Ranked variants of a minibinder against Ribonuclease M5

The target is Ribonuclease M5: MSVIQKVIVVEGKRDKKRLQEVLTEPVHIICTHGTMGIEKLDAMIEDLYHHKVYIMTDSDKAGRKIRAWFKRHLSEGHHIYIDPKYGEVSNCPLEYLAKVVSRHDFEIKPQFEWKGKSQPYEYQNAFAI

The starting binder is: MLRELLENFYAHVENGELDAAKRARAAVIEEAEEDDDRYGDLSDAEVSAILREVFALVERLEQ

Co-folded model of the target and the binder:
């Protein structure tokens, strides 16, 4: 049994690039390129059963269809939702994207850890005291 | 079904129940996506508006 690898599924290369700007760990990022190529997704599924898979598609209709397909065919998949106001993963501010992926135990670059700690314990109390 | 889920979601938001609102939001998302995928009763604009609203309301509640 090989080591279980974390895999993120996104729609396109711009989404992949955006995620790479926030992640420090080597994550295998797969692009679906929209809903086309359902046979390609079938081939990927058999390989993916051995890994921890995160579905992080856009919030538009195409992204929702891809996610629905994974929900039907890869029930073990983990689903990461972005705020629809950004529409696409590639449009998410880096700080927001880093916060989202860090909630799923991905290692993020240090400059975003400071943003994730923009409310240290002292700072969180500033408005109460 | 979606209407009932939204009514439940709005109730939790009105009562300030953040964790329950997040769970209700997840149910709304699932139902709206299932409708979009299988039935198409809602237009893309209607699905998008629903999703934008439930995210925005939880964000406000978190503040």
């Amino acid at each position: 049994m090989s080591v279980i690898q974390k895999v993120i599924v996104v729609e396109g290369k711009r989404d992949k690039k955006r995620l790479q700007e926030v992640l420090t760990e080597p994550v295998h990022i797969i692009c679906t390129h929209g809903t086309m190529g359902i046979e390609k997704l079938d081939a990927m599924i058999e390989d993916l059963y051995h890994h921890k898979v995160y579905i992080m598609t856009d919030s538009d209709k195409a992204g929702r269809k891809i996610r629905a397909w994974f929900k039907r065919h890869l029930s073990e998949g983990h689903h990461i939702y972005i705020d629809p106001k950004y529409g696409e993963v590639s449009n998410c501010p880096l700080e927001y994207l880093a916060k989202v992926v860090s909630r799923h135990d991905f290692e993020i670059k240090p400059q975003f850890e400071w943003k994730g700690k923009s409310q240290p314990y002292e700072y969180q109390n500033a408005f109460a005291i | 079904m979606l209407r009932e889920l939204l009514e439940n979601f709005y109730a939790h938001v009105e009562n300030g129940e953040l964790d329950a609102a997040k769970r209700a939001r997840a149910a709304v998302i699932e139902e709206a996506e299932e409708d979009d995928d299988r039935y198409g009763d809602l237009s893309d604009a209607e699905v998008s508006a629903i999703l934008r609203e439930v995210f925005a309301l939880v964000e406000r509640l978190e503040q």

All structures and binding outcomes here are computed predictions, and none has been measured.

Q: Is a candidate with R23E and L61N predicted to hold the target more firmly than its parent, the starting design?

A: No, less firmly. The substitutions reverse a charge on the binder's helix 2 and make a hydrophobic position on helix 3 polar. Neither design can be placed reliably on the target, so contacts cannot explain the result. The parent, always the best design so far, stays the same.

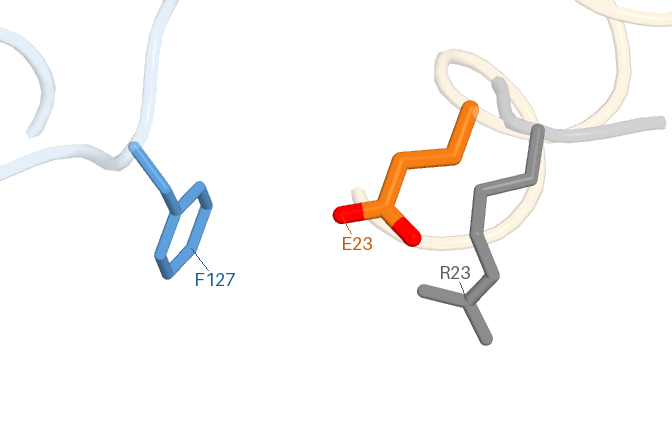
R23E is shown with target Phe127, with the old side chain in gray, the new one in orange and the target residue in blue. Dashes in these pictures mark polar contacts in a single prediction; the text goes by what most predictions agree on, which may be fewer bonds.

Q: Briefly, what is I29A expected to do to binding?

A: Impair it, so binder Ile29 is kept. Alanine removes most of a hydrophobic side chain from helix 2. That lost surface may matter, but the binding arrangement is uncertain both before and after.

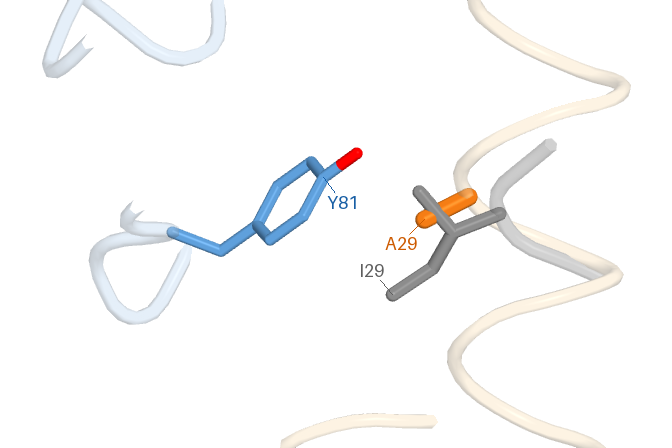
I29A is shown with target Tyr81.

Q: Is predicted binding gained or reduced with A26D and E30F?

A: Gained, by a large margin, and the binder now takes up a well-defined position. On its helix 2, Asp26 lies against target Tyr81 and forms a salt bridge with target Arg103. Binder Phe30 rests on target Lys71, with a backbone hydrogen bond between them. An acid suits the arginine, and a nonpolar ring plausibly suits the lysine's hydrocarbon stem, though the credit cannot be divided between the substitutions. This candidate becomes the parent.

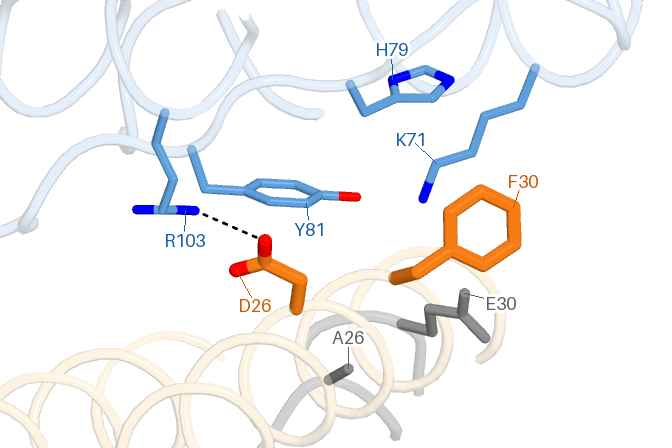
E30F and A26D are shown with target Lys71, His79, Tyr81 and Arg103.

Q: Would a candidate with R23D and R52H be expected to bind more weakly than the parent, or more strongly?

A: More strongly, and both substitutions are carried forward. Binder Arg23 has no lasting contact with the target, whereas Asp23 forms a salt bridge with target Arg103. On helix 3, binder His52 leans on target Pro84 as the arginine does. The new charge pair is the likelier explanation, but neither substitution is tested alone.

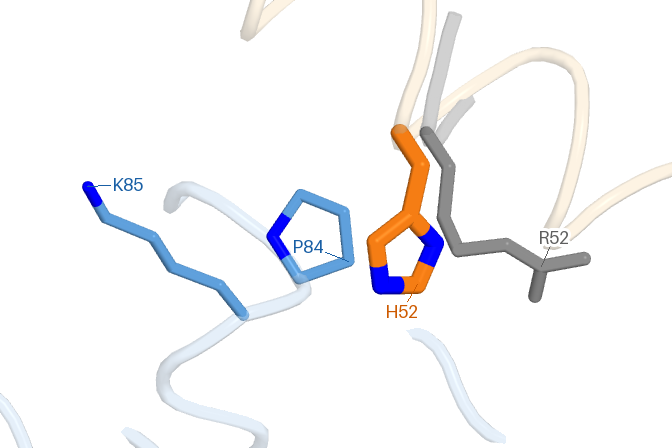
R52H is shown with target Pro84 and Lys85.

Q: Does F30L leave the target more firmly bound in the prediction than the parent does?

A: No, about as firmly, and the parent keeps Phe30. Binder Leu30 still lies against target Lys71, but lacks the backbone hydrogen bond and the parent's contact with target His79. This suggests that hydrophobic bulk beside the lysine matters more than an aromatic ring as such.

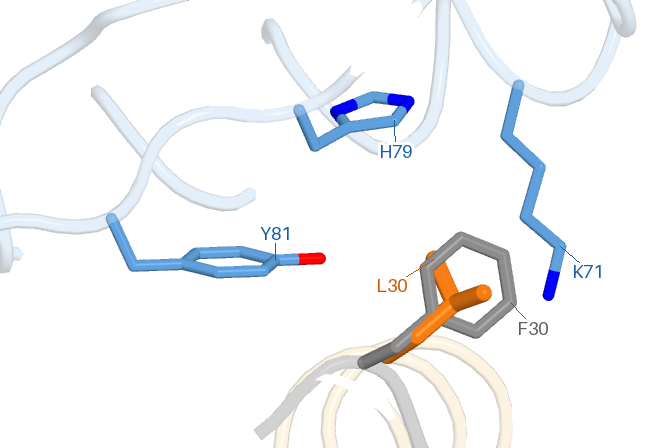
F30L is shown with target Lys71, His79 and Tyr81.

Q: In short, how do D35S and E62Y affect modelled binding?

A: They impair it, and neither is kept. Serine removes the salt bridge from binder Asp35 to target Arg72, although binder Asp37 takes up that partner. Position 62 on the binder's helix 3 makes no steady contact here as either glutamate or tyrosine. Removing two acids may lessen attraction to a basic target surface, but their separate effects are unknown.

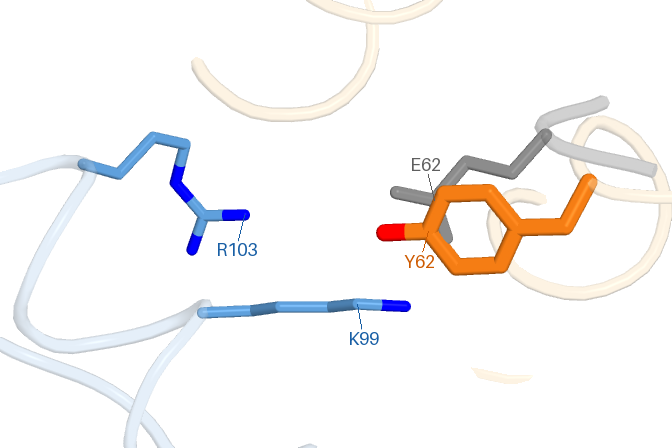
E62Y is shown with target Lys99 and Arg103.

Q: Is computed binding gained or reduced with D19Q, I29L and D36E?

A: Gained, and all three helix 2 substitutions pass into the new parent. Binder Glu36 forms a salt bridge with target Arg64 that the shorter aspartate does not make. Binder position 19 still only grazes target Arg103, and Leu29 takes over the isoleucine's contact with target Tyr81.

Elsewhere, binder Lys22 exchanges a like-charge approach to target Arg103 for a backbone hydrogen bond, while binder Asp37 settles against target Ala68 and pairs with target Arg72. The longer reach of glutamate is a plausible cause of the gain, though this candidate does not isolate it.

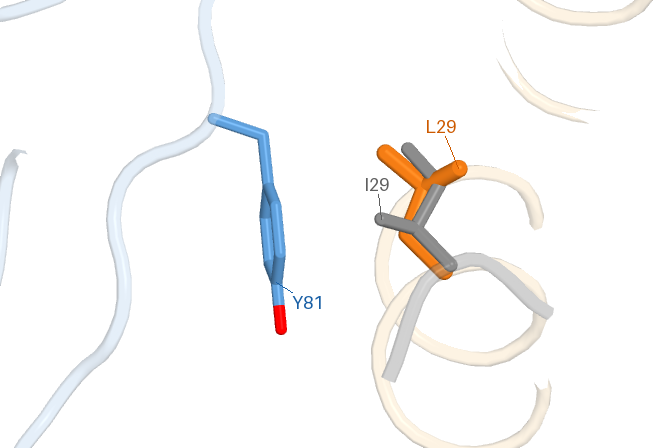
I29L is shown with target Tyr81.

Q: Would the candidate carrying E34K and V47E bind more weakly than the parent, or more strongly?

A: Much more weakly, according to the prediction, so the parent stands. Lysine at binder position 34 ends the salt bridge with target Lys71. On helix 3, binder Glu47 keeps the valine's contact with target Arg64 and adds a salt bridge to it, but binder Glu36 and Asp44 lose theirs. Binder Asp44 turns to target Lys61, and binder Asp37 leaves target Ala68. The added acid seems to compete for an arginine that already has partners, although the charge reversal could equally be to blame.

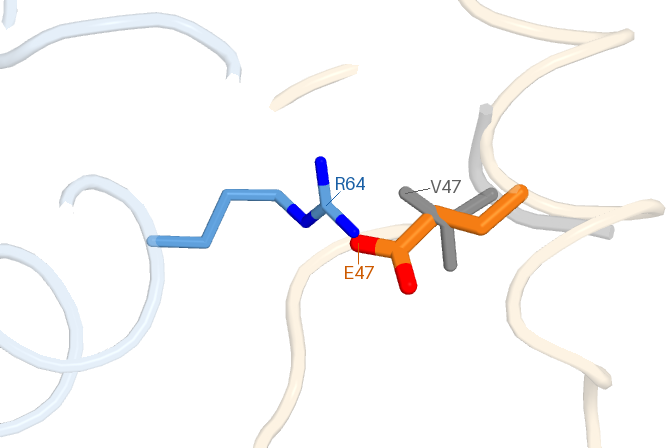
V47E is shown with target Arg64.

Q: With R25E, is the binder predicted to grip the target more firmly than the parent does?

A: No, far less firmly, and Arg25 stays. This helix 2 arginine sits close to the positive charge of target Arg103, so an acid might seem a better match. Yet binder Glu25 finds no stable partner. Binder Asp23 also loses its salt bridge to target Arg103, and binder Asp26 and Phe30 come away from target Tyr81 and His79, respectively. Perhaps Arg25 balances the neighbouring acids on its own helix and helps to position them.

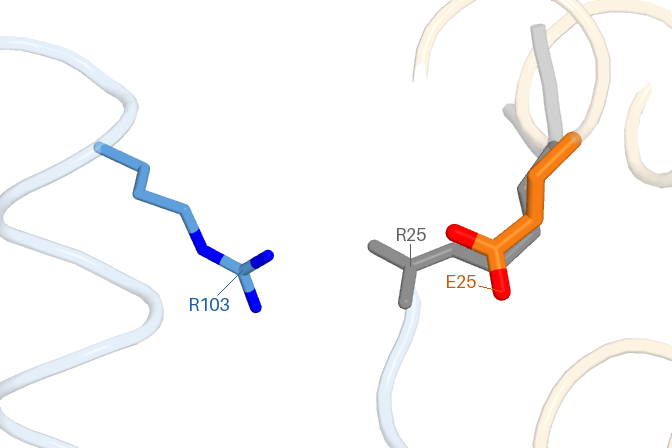
R25E is shown with target Arg103.

Q: Briefly, what does E36D do to predicted binding?

A: It impairs it severely, so the parent retains Glu36. Binder Asp36 no longer bridges to target Arg64, and binder Glu34 loses its pairing with target Lys71 as well. The charge is unchanged and the side chain is just one methylene shorter, which points to reach as the requirement. This lone reversal also supports a role for D36E in the earlier gain.

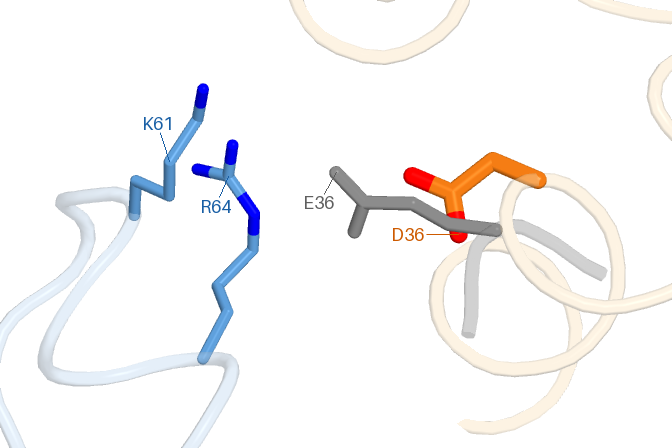
E36D is shown with target Lys61 and Arg64.

Q: Is modelled binding gained or reduced with Q19L and H52V?

A: Neither; it is about the same, and the parent is not replaced. Binder Leu19 gives up the glutamine's glancing contact with target Arg103, while binder Val52 sits against target Pro84. Arginine, histidine and valine all make that contact, so position 52 appears tolerant.

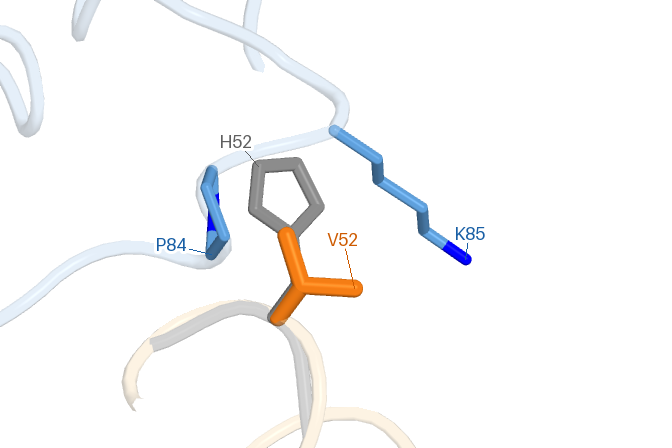
H52V is shown with target Pro84 and Lys85.

Q: Would D23E with E30's neighbourhood otherwise unchanged apart from F30E be expected to weaken binding or strengthen it?

A: Weaken it greatly, and both substitutions are dropped. In the parent, Asp23 pairs with target Arg103 and Phe30 lies against target Lys71 and His79, but this candidate has no reliable placement at all. Every design with Glu30 shares that uncertainty, which suggests that the position needs a hydrophobic side chain despite the nearby lysine. The longer acid at position 23 may also contribute.

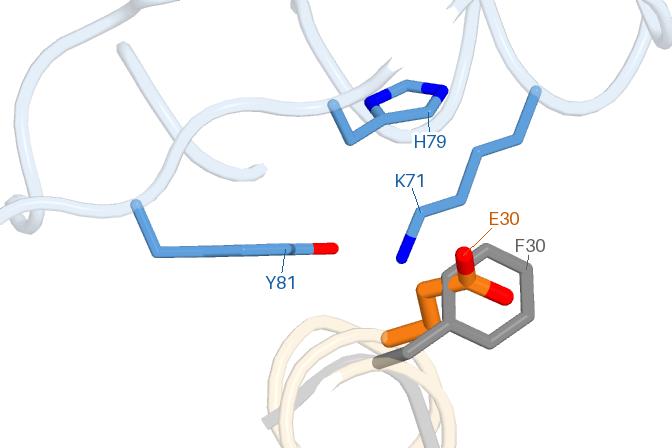
F30E is shown with target Lys71, His79 and Tyr81.

Q: Is L29I computed to leave the target bound more firmly than the parent does?

A: Yes, more firmly, and this candidate becomes the parent. Both side chains rest against target Tyr81, so the contacts alone do not explain the difference. Isoleucine branches closer to the backbone and may fit the ring better. The result also suggests that I29L was carried along earlier by the substitutions that accompanied it.

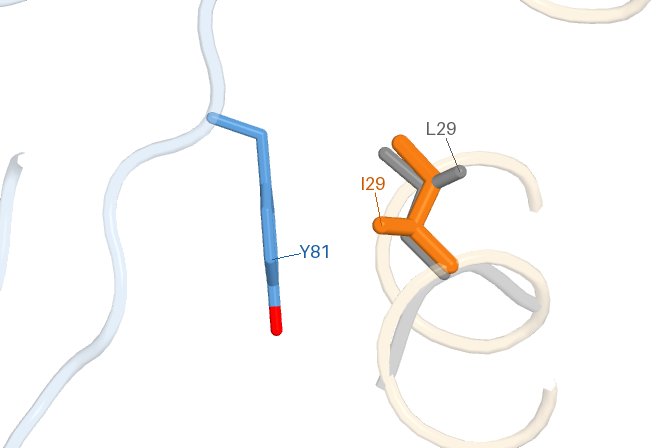
L29I is shown with target Tyr81.

Q: What is the predicted effect of F30N and V54I on binding?

A: They impair it and are left behind. Binder Asn30 hydrogen-bonds to target Lys71 but lacks the phenylalanine's packing against that lysine and target His79. Salt bridges from binder Glu34 to target Lys71 and from binder Glu62 to target Lys99 also disappear. Position 54 on the binder's helix 3 has no lasting target contact with either side chain, so lost hydrophobic bulk at position 30 is the likelier cause.

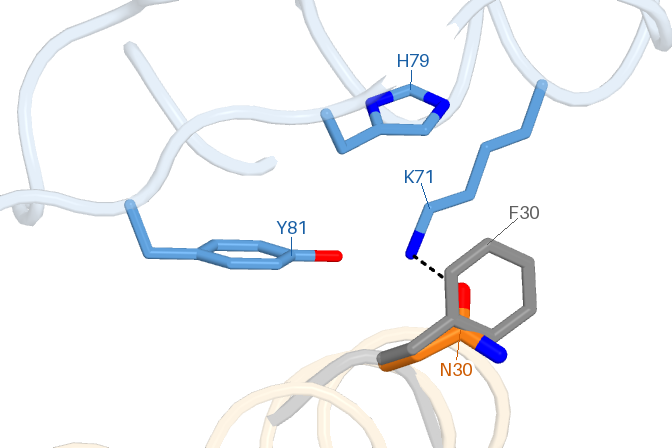
F30N is shown with target Lys71, His79 and Tyr81.

Q: Is expected binding gained or reduced with D23L, I29T and E33M?

A: Reduced, sharply, and the parent is unchanged. Binder Leu23 cannot form the salt bridge to target Arg103, while the smaller, more polar Thr29 still meets target Tyr81. Binder Met33 touches target Ser59, Arg64, Arg67 and Tyr81, but gives up the glutamate's salt bridges to target Arg67 and Lys71. Binder Asp37 also parts from target Ala68 and Arg72, and binder Val47 from target Arg64. Wider packing apparently fails to make up for lost charge pairing, though no single substitution can be blamed.

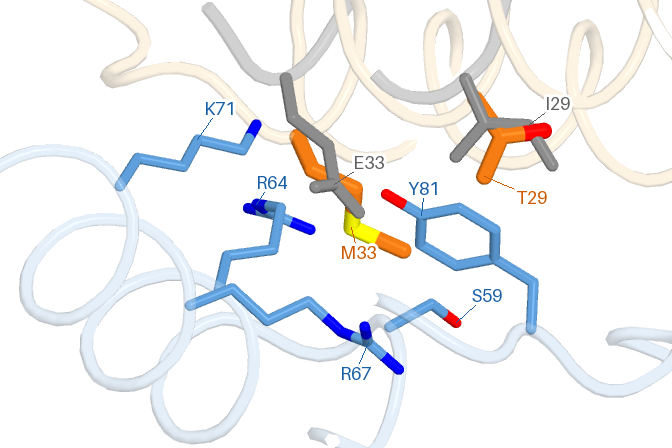
E33M and I29T are shown with target Ser59, Arg64, Arg67, Lys71 and Tyr81.

Q: Would a candidate with E33D, E34D and H52R bind more weakly than the parent, or more strongly?

A: Far more weakly in the prediction, so none is kept. Binder Asp33 pairs with target Arg64 instead of Arg67 and Lys71, and binder Asp34 only brushes target Lys71. Binder Glu36 loses its bridge to target Arg64, and binder Asp37 its contact with target Ala68. On helix 3, binder Arg52 scarcely reaches target Pro84, and binder Leu51 comes off that proline. Since Arg52 packs there in an earlier parent, the shortened acids are the stronger suspects.

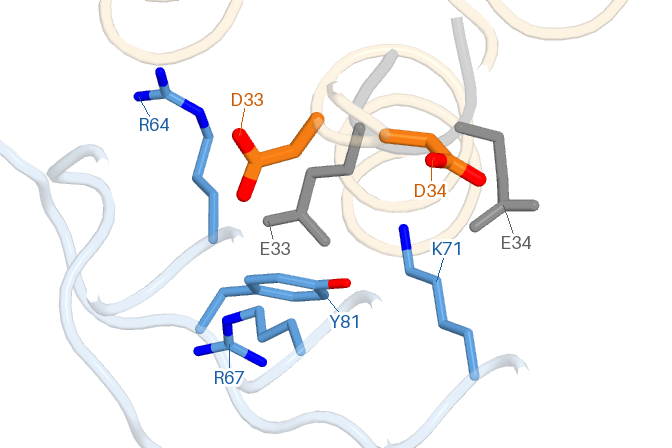
E33D and E34D are shown with target Arg64, Arg67, Lys71 and Tyr81.

Q: Does I29P give a firmer predicted hold on the target than the parent has?

A: No, a much weaker one, and Ile29 remains. The parent's isoleucine lies against target Tyr81, whereas the proline candidate cannot be positioned with confidence. Proline lacks the amide hydrogen needed for helical hydrogen bonding, so it probably distorts the binder's helix 2 in the middle of the interface.

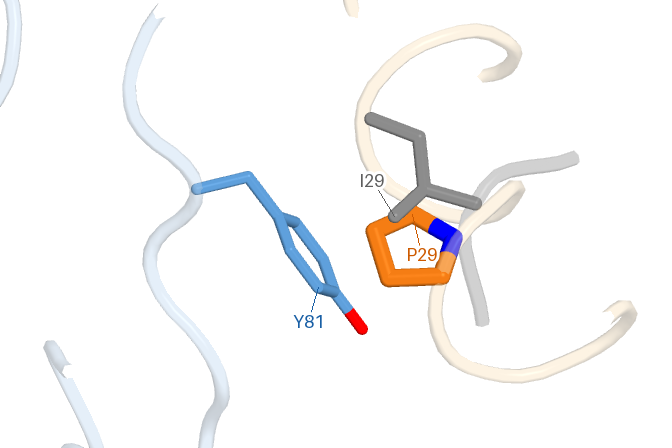
I29P is shown with target Tyr81, with the candidate laid onto the parent's pose.

The best design overall is the L29I candidate, which is predicted to bind far better than the start and has a confidently modelled interface. It differs from the start by D19Q, R23D, A26D, E30F, D36E and R52H, and its sequence is: MLRELLENFYAHVENGELQAAKDARDAVIFEAEEDEDRYGDLSDAEVSAILHEVFALVERLEQ

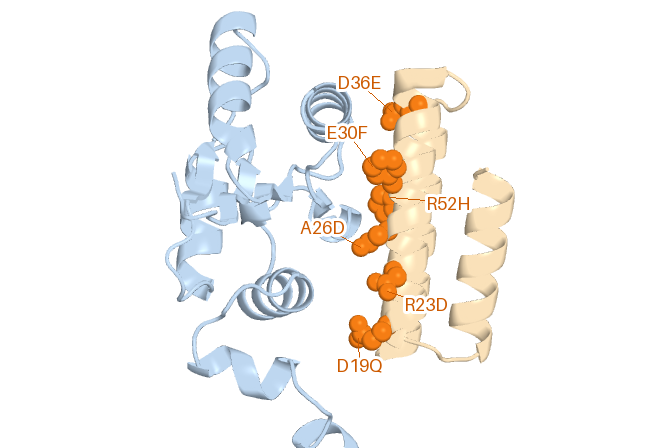
The whole final complex is shown with the target in pale blue, the binder in pale orange and the side chains that differ from the start as orange spheres.

Against this target, the predictions favor an acidic helix 2 with a hydrophobic centre. Binder Asp23 and Asp26 pair with target Arg103, while binder Glu33, Glu34, Glu36 and Asp37 meet the basic helical patch of target Arg64, Arg67, Lys71 and Arg72. Length matters as well as charge: glutamate is clearly favored over aspartate at position 36, and probably at 33 or 34. Between these acidic groups, binder position 29 does best with isoleucine against target Tyr81, and position 30 with phenylalanine or leucine against target Lys71.

Helix 3 supplies the rest of the modelled interface. Binder Leu51, His52 and Phe55 gather around target Pro84, with Phe55 also covering the target loop from Tyr81 to Asp83, and binder Val47 rests on target Arg64. Binder Asp44, Glu59 and Glu62 pair with target Arg64, Lys85 and Lys99, respectively. Binder positions 44, 51, 55 and 59 are never varied, so their preferences are untested, while 19 and 52 appear to allow some choice.

The predictions disfavor alanine or proline at binder position 29 and an acid in place of binder Arg25. Candidates with several substitutions also argue, less directly, against polar or charged side chains at position 30, against removing or reversing the paired acids, and against crowding another acid onto target Arg64.